# Mutating a minibinder against a Kurthia YbgA family protein

Target, a YbgA family protein from Kurthia (possibly one domain of it): MKQQEQLWATKKYHVMFYSQKHYEQIRHMMRERCTIEALQQTIDEALRQSPTLGSQINAIQHMWGYFKKMATPDEKATYVTLLEKRDVWQLLDYIRTLADRYNVSYLQKSTILQQRLS

Starting minibinder, 69 residues: QLTPEERAEDERFERLARRVRRYLRRRGVSERLINQVVPQADETARDYHRDTFPEFLSLAEVFVEFLQQ

The two are predicted to dock like this:
Amino acid sequence: MKQQEQLWATKKYHVMFYSQKHYEQIRHMMRERCTIEALQQTIDEALRQSPTLGSQINAIQHMWGYFKKMATPDEKATYVTLLEKRDVWQLLDYIRTLADRYNVSYLQKSTILQQRLS
Amino acid sequence: QLTPEERAEDERFERLARRVRRYLRRRGVSERLINQVVPQADETARDYHRDTFPEFLSLAEVFVEFLQQ
Repeated sequence: MKQQEQLWATKKYHVMFYSQKHYEQIRHMMRERCTIEALQQTIDEALRQSPTLGSQINAIQHMWGYFKKMATPDEKATYVTLLEKRDVWQLLDYIRTLADRYNVSYLQKSTILQQRLS
Repeated sequence: QLTPEERAEDERFERLARRVRRYLRRRGVSERLINQVVPQADETARDYHRDTFPEFLSLAEVFVEFLQQ
């Protein structure tokens, strides 16, 4: 399960961004100690879905949680402004910027933040 | 609102998290790394219904190794 746990750690927010349904399915599969092959197949299926604004914002809000206790008032204000605009790409870029600024390794390894966003 | 059962479970996992933090700190794991891995191990342990110190610690150690790669 070490291999599965590490793969899921890189893909968790990517899957959540695309499909809450598949995110919940994978949580169940992991609880049942799924094979690495089943995990990869379900991740691939999730990433073929068409994300909704709702699933995108939900994943972003979860990742923002890493910064709630360390973000400055200016950083929180910037996040709130971007969130109000529903500017998904700028939100992802901002989260990536904060992950680098604060050296949040877990987020730096998350594939959703490793996309070319420009 | 949390039920009495949910509150008891939450307190159990909070105690486990504190024990694991102390253990990792004694093993020389940096506070920065502890603060990143323990919340993830906590979420995972709750998802798996695994409420023992060895199981929680095992998950935390997997994430320590992951972040050190």

The site was mostly helical. It combined the target's aromatic Tyr66 and Tyr106 with many basic residues, including Lys12, Arg27, Arg31 and Arg33. The binder met it with helices 2 and 3 and the loop between them.

All structures and binding effects were computed rather than measured. Each trial mutated the parent sequence, the best binder up to that point, and was compared with it.

## Trial 1: Pro39Arg

Binder Pro39, in helix 2, had no lasting contact with the target. Pro39Arg likely made a tighter binder and was carried forward. Arg39 lay against target Tyr66, and binder Arg32 gained a hydrogen bond to the target's Asn103 backbone. The longer reach probably helped, and removing proline may have steadied the helix.

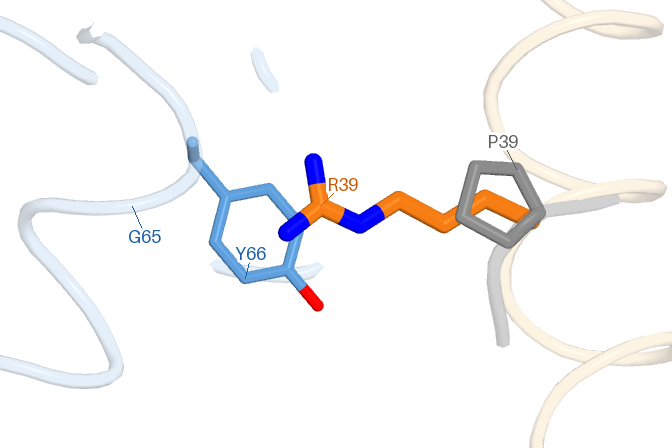
Pro39Arg near target Gly65 and Tyr66, with the old side chain gray, the new one orange and target residues blue. The close-ups each come from a single predicted structure, whose polar contacts are dashed; the discussion ignores those that don't recur across predictions.

## Trial 2: Arg32Val + Leu67Lys

Arg32, in helix 2, hydrogen-bonded to target Asn103 and Ser105, while Leu67, in helix 3, rested on target Ser105 and Tyr106. The computed verdict was strongly unfavorable, and the pair was dropped. No reliable bound structure emerged. Lost hydrogen bonds or a charge at a nonpolar contact could each have been responsible.

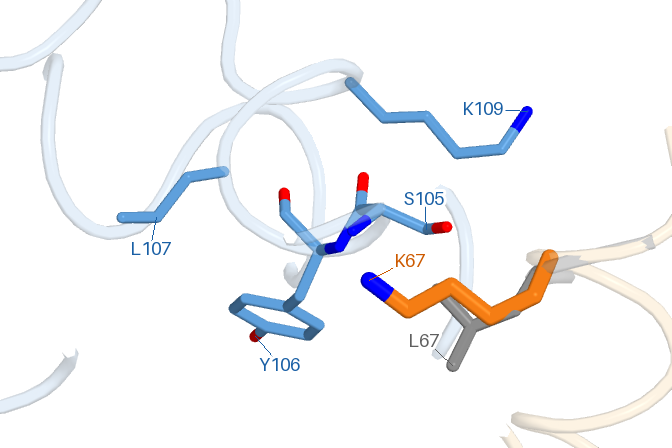
Leu67Lys, overlaid on the parent's pose, near target Ser105 and Tyr106.

## Trial 3: Tyr48Trp

Tyr48, ending helix 2, hydrogen-bonded to target Glu5 and touched target Met30 and Arg31. With Tyr48Trp, the binder's hold was predicted to loosen, so tyrosine stayed. The indole met target Glu5, Trp8, Arg27 and Met30 but lacked the hydrogen bond. In this background, broader packing apparently did not repay that loss.

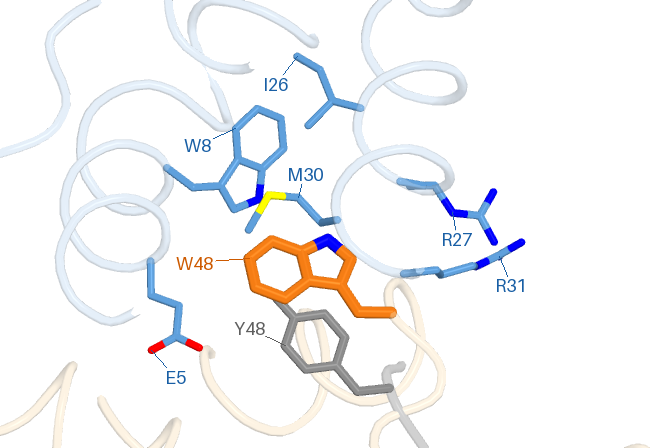
Tyr48Trp among target Glu5, Trp8, Arg27 and Met30.

## Trial 4: Gln40His

Gln40, in helix 2, hydrogen-bonded to target Tyr66 and Tyr106. With Gln40His, affinity was expected to decrease, and the mutation was discarded. Histidine touched target Lys12 and kept only the bond to Tyr106. Its shorter, stiffer side chain perhaps could not reach Tyr66.

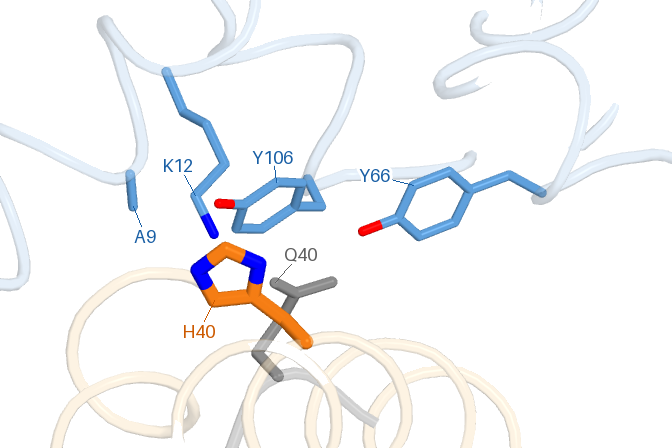
Gln40His near target Lys12, Tyr66 and Tyr106.

## Trial 5: Tyr48Ile + Phe63Arg

Tyr48 contacted target Glu5, Met30 and Arg31, while Phe63, in helix 3, grazed target Glu5, Ala9 and Tyr106. The variant was predicted to be far less able to bind and was set aside. It could not be placed reliably on the target. Removing two aromatic rings may have disrupted packing, but their effects were not separated.

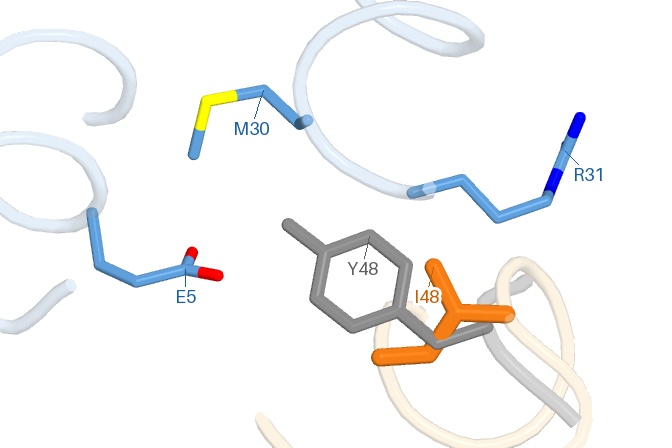
Tyr48Ile, overlaid on the parent's pose, near target Glu5, Met30 and Arg31.

## Trial 6: Gln40Glu

Gln40 still bridged target Tyr66 and Tyr106. Gln40Glu gave a tighter predicted binder and joined the parent sequence. Glutamate kept the hydrogen bond to Tyr66 and the packing against Tyr106, and added a salt bridge to target Lys12. It probably helped by supplying a complementary charge in nearly the same shape.

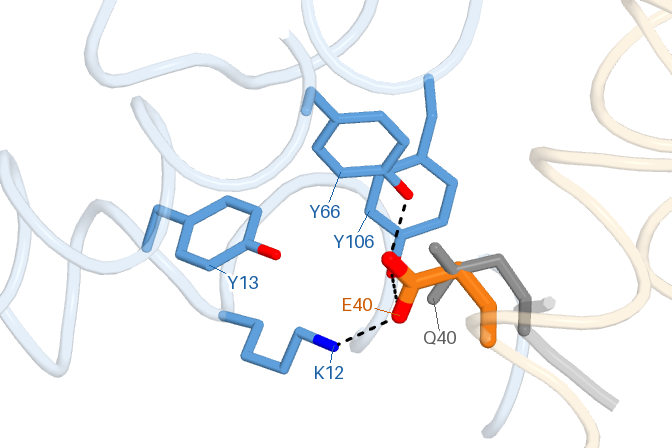
Gln40Glu near target Lys12, Tyr13, Tyr66 and Tyr106.

## Trial 7: Leu33Glu

Leu33, in helix 2, only brushed target Ser105. For Leu33Glu, the modelled verdict was neutral, and the parent sequence stood. Glu33 found no stable partner, suggesting a position at the margin of the interface.

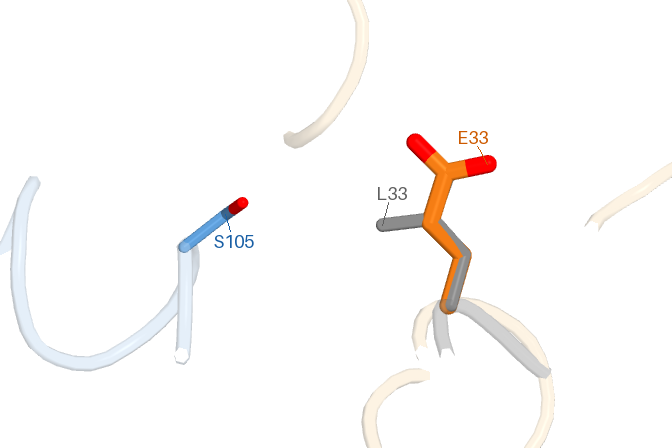
Leu33Glu near target Ser105.

## Trial 8: Arg50Trp

Arg50, in the loop, sat near the similarly charged target Arg33. With Arg50Trp, the predicted hold stayed about the same, and the mutation was not kept. Tryptophan skimmed Arg33, while binder Asp47 and Leu59 lost contacts with target Arg31 and Glu5, respectively. Those losses may have cancelled any relief from repulsion.

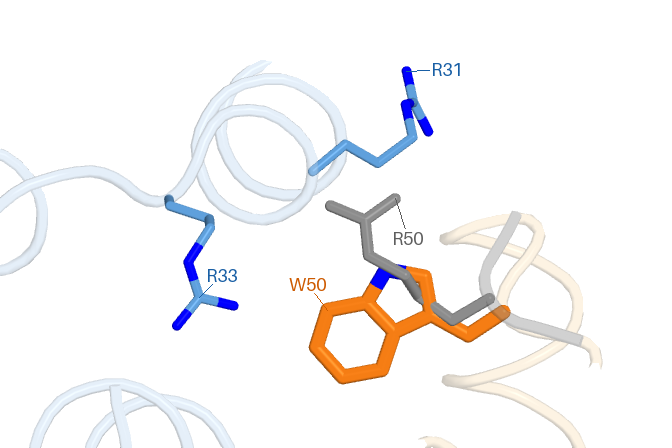
Arg50Trp near target Arg31 and Arg33.

## Trial 9: Glu43Arg

Glu43, in helix 2, formed a salt bridge with target Lys12. After Glu43Arg, affinity was expected to stay put, and glutamate was retained. Arg43 placed a positive charge near that lysine but hydrogen-bonded to target Tyr66, and binder Glu55 paired with target Arg33. Gains and losses plausibly balanced.

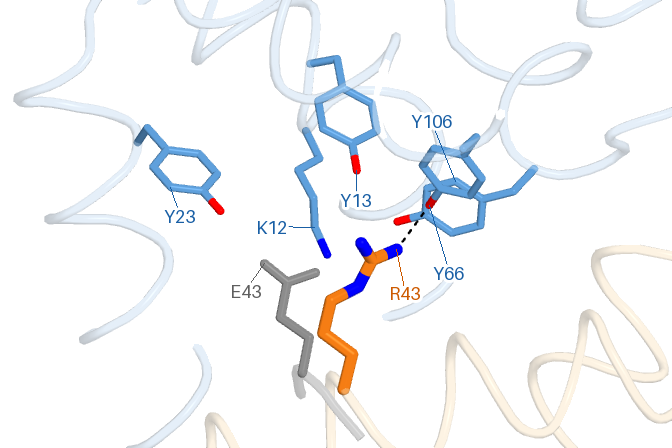
Glu43Arg near target Lys12 and Tyr66.

## Trial 10: Leu33Asn

Leu33 had only its faint contact with target Ser105. The Leu33Asn variant was predicted to bind about as well and was not adopted. Asparagine touched the serine just as lightly, again consistent with a peripheral position.

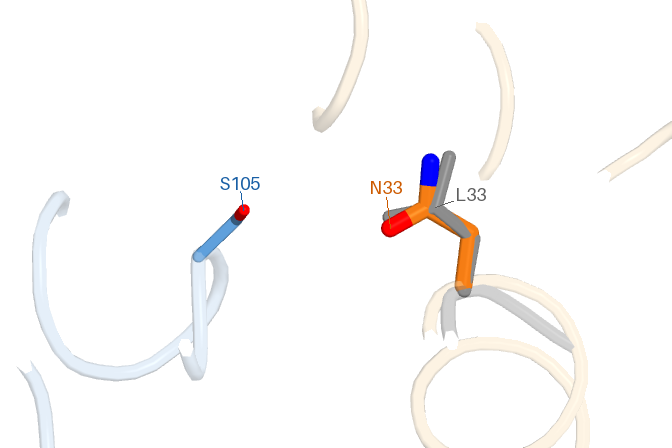
Leu33Asn near target Ser105.

## Trial 11: Gln36Asn

Gln36, in helix 2, lay against target Tyr66 and Val104 and hydrogen-bonded to the target backbone at Ser105 and Tyr106. Gln36Asn gave a much looser predicted binder and was rejected. Asparagine lost both bonds and scarcely reached Tyr66 and Val104. With one methylene fewer, its amide probably fell short of the backbone.

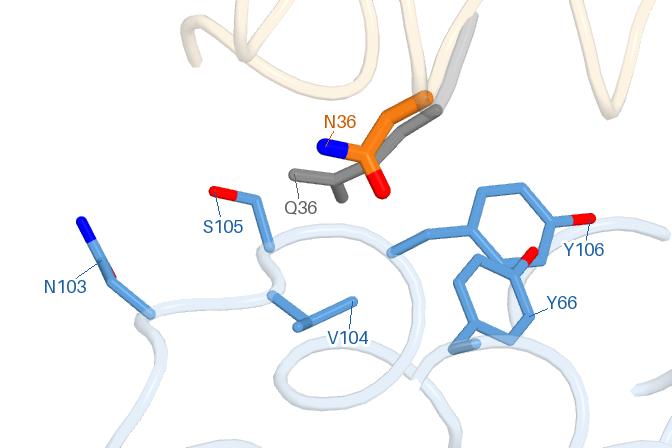
Gln36Asn near target Tyr66, Val104, Ser105 and Tyr106.

## Trial 12: Leu33Glu + Tyr48Trp

Leu33 grazed target Ser105, and Tyr48 engaged target Glu5, Met30 and Arg31. The computed verdict was favorable, and both mutations entered the parent sequence. Glu33 made no lasting contact, Trp48 spread over target Glu5, Trp8, Arg27 and Met30, and binder Glu40 gained a hydrogen bond to target Tyr13.

Alone, Leu33Glu had been neutral, and Tyr48Trp had been unfavorable before Gln40Glu was introduced. Tryptophan's value thus seemed to depend on binder Glu33, Glu40 or both, although the contacts did not establish why.

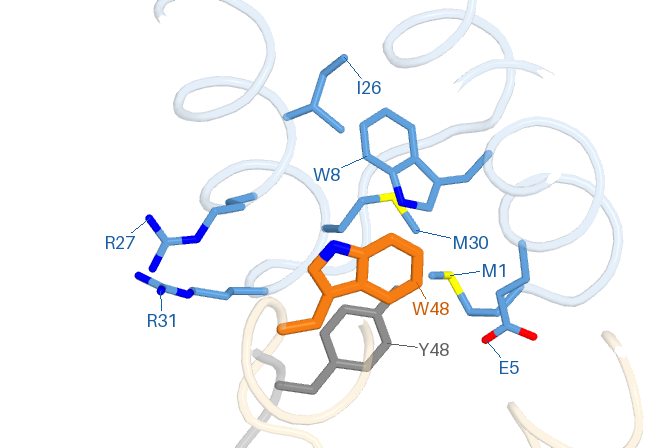
Tyr48Trp among target Glu5, Trp8, Arg27 and Met30.

## Trial 13: Asp47Ala

Asp47, in helix 2, formed a salt bridge with target Arg27 and hydrogen-bonded to target Tyr23 and Arg31. With Asp47Ala, the hold was predicted to loosen sharply, so aspartate stayed. Alanine still touched Arg27 and made backbone hydrogen bonds with Arg27 and Arg31. The salt bridge and Tyr23 bond vanished, which pointed to the carboxylate as the important group.

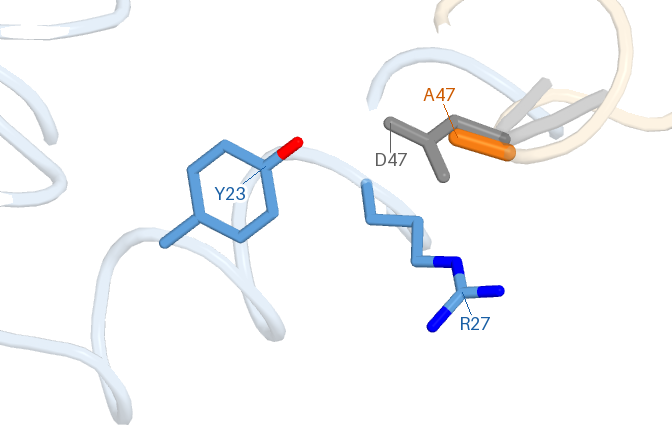
Asp47Ala near target Tyr23 and Arg27.

## Trial 14: Arg50Trp + Phe63Tyr

Arg50 now hydrogen-bonded to the target's Met30 backbone and touched target Arg33, while Phe63 rested on target Ala9 and Tyr106. With both mutations, affinity was expected to fall steeply, and neither was kept. No dependable complex was obtained, so contacts could not explain the result.

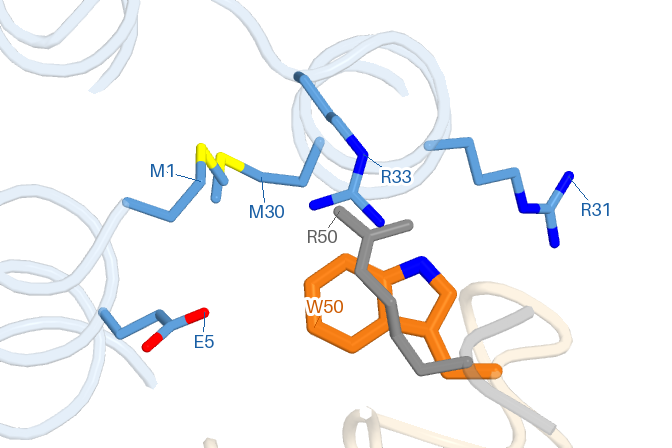
Arg50Trp, overlaid on the parent's pose, near target Met30 and Arg33.

## Trial 15: Phe63Tyr

Phe63 lay against target Ala9 and Tyr106. Phe63Tyr alone was predicted to leave the binder less able to bind and was dropped. Tyrosine touched the same residues, so the contacts offered no explanation. One possibility was the cost of partly burying its hydroxyl group.

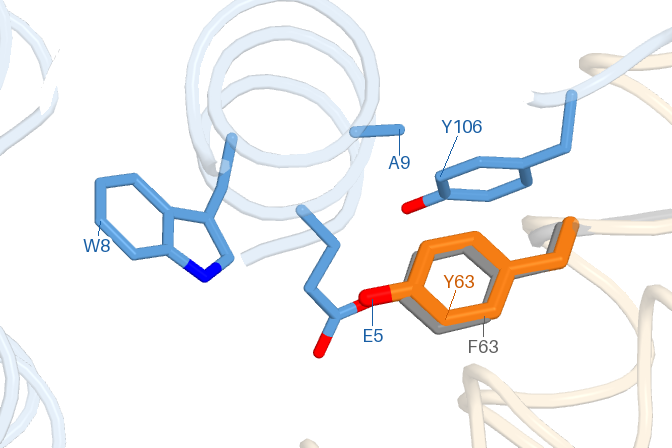
Phe63Tyr near target Ala9 and Tyr106.

## Trial 16: Arg50Tyr + Phe66Leu

Arg50 contacted target Met30 and Arg33, while binder Phe66, in helix 3, covered target Ala9, Thr10, Tyr106 and Lys109. The pair gave a far looser modelled binder and was discarded. Tyr50 hydrogen-bonded to target Glu5 and touched Arg33, and Leu66 reached only Thr10 and Lys109. Lost aromatic packing was a plausible cause, but neither mutation was tested alone.

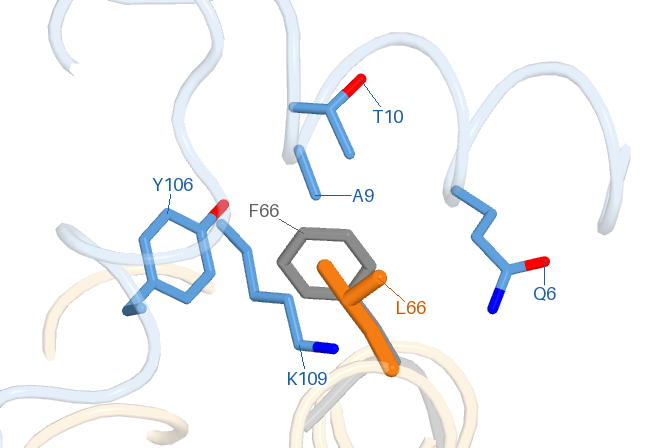
Phe66Leu near target Ala9, Thr10, Tyr106 and Lys109.

## Trial 17: Thr44Asp

Thr44, in helix 2, lightly touched target Trp8. The predicted verdict on Thr44Asp was unfavorable, and threonine remained. Asp44 formed a salt bridge with target Lys12, but binder Asp47 lost its bond to target Tyr23, and binder Trp48 left target Glu5. Because binder Glu40 and Glu43 already paired with that lysine, a third acid may have added too little to compensate.

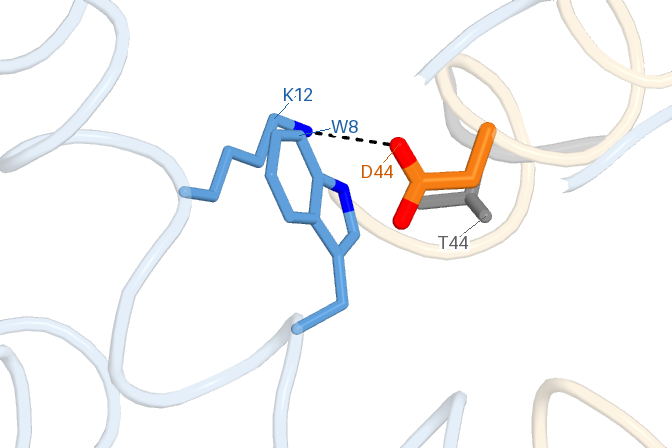
Thr44Asp near target Trp8 and Lys12.

## Trial 18: Arg39Lys

Arg39 lay across target Gly65 and Tyr66. With Arg39Lys, the hold was predicted to loosen greatly, and arginine was retained. Lysine kept the charge but touched only Tyr66. The broad, flat guanidinium group therefore seemed to matter more than charge alone.

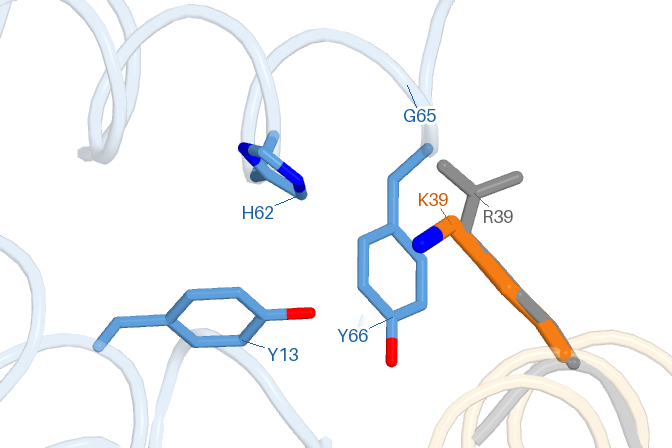
Arg39Lys near target Gly65 and Tyr66.

## Trial 19: Thr44Asp + Arg50Trp

Thr44 brushed target Trp8, and Arg50 contacted target Met30 and Arg33. With both mutations, expected affinity stayed about level, and the parent sequence was unchanged. Asp44 again paired with target Lys12, while Trp50 settled against target Met1, Glu5 and Arg33. Since Thr44Asp alone had been unfavorable, the tryptophan's packing probably offset its cost.

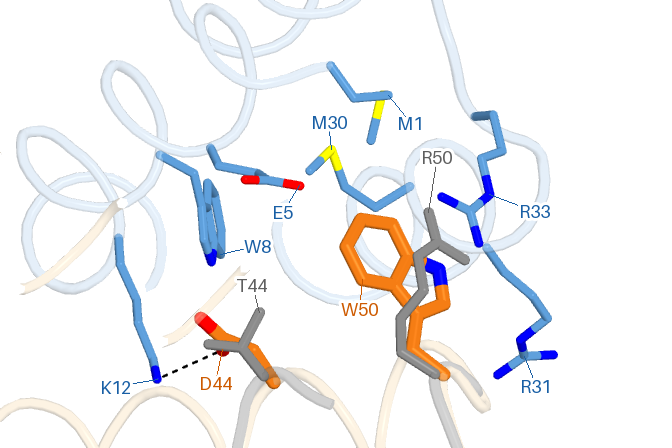
Thr44Asp + Arg50Trp near target Met1, Glu5, Trp8, Lys12 and Arg33.

## The resulting design and the target's preferences

The best design was that of trial 12, carrying Leu33Glu + Pro39Arg + Gln40Glu + Tyr48Trp. It was predicted to bind far better than the starting design, and its interface was modelled with confidence.

Final sequence: QLTPEERAEDERFERLARRVRRYLRRRGVSEREINQVVREADETARDWHRDTFPEFLSLAEVFVEFLQQ

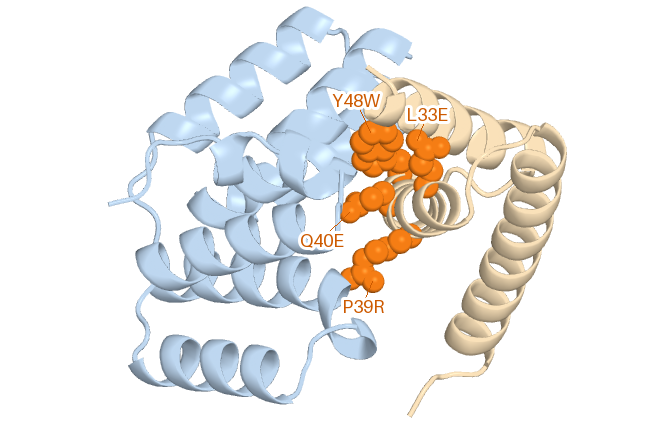
The final complex, with the target pale blue, the binder pale orange and side chains that differ from the start as orange spheres.

On binder helix 2, the predictions favored a glutamine at 36 long enough to reach the target backbone, an arginine at 39 across target Gly65 and Tyr66, a glutamate at 40 joining target Lys12 and Tyr66, and an aspartate at 47 joining target Tyr23 and Arg27. Tryptophan at 48 was favored only alongside binder Glu33 and Glu40. On helix 3, they favored nonpolar side chains against target Tyr106: Phe63 and, on the weaker evidence of paired mutations, Phe66 and Leu67.

Binder positions 33, 43 and 50 tolerated the single mutations tried. The predictions argued against shortening Gln36, removing the acid at 47, placing histidine at 40 or adding an acid at 44 on its own, and against the seemingly conservative Arg39Lys and Phe63Tyr.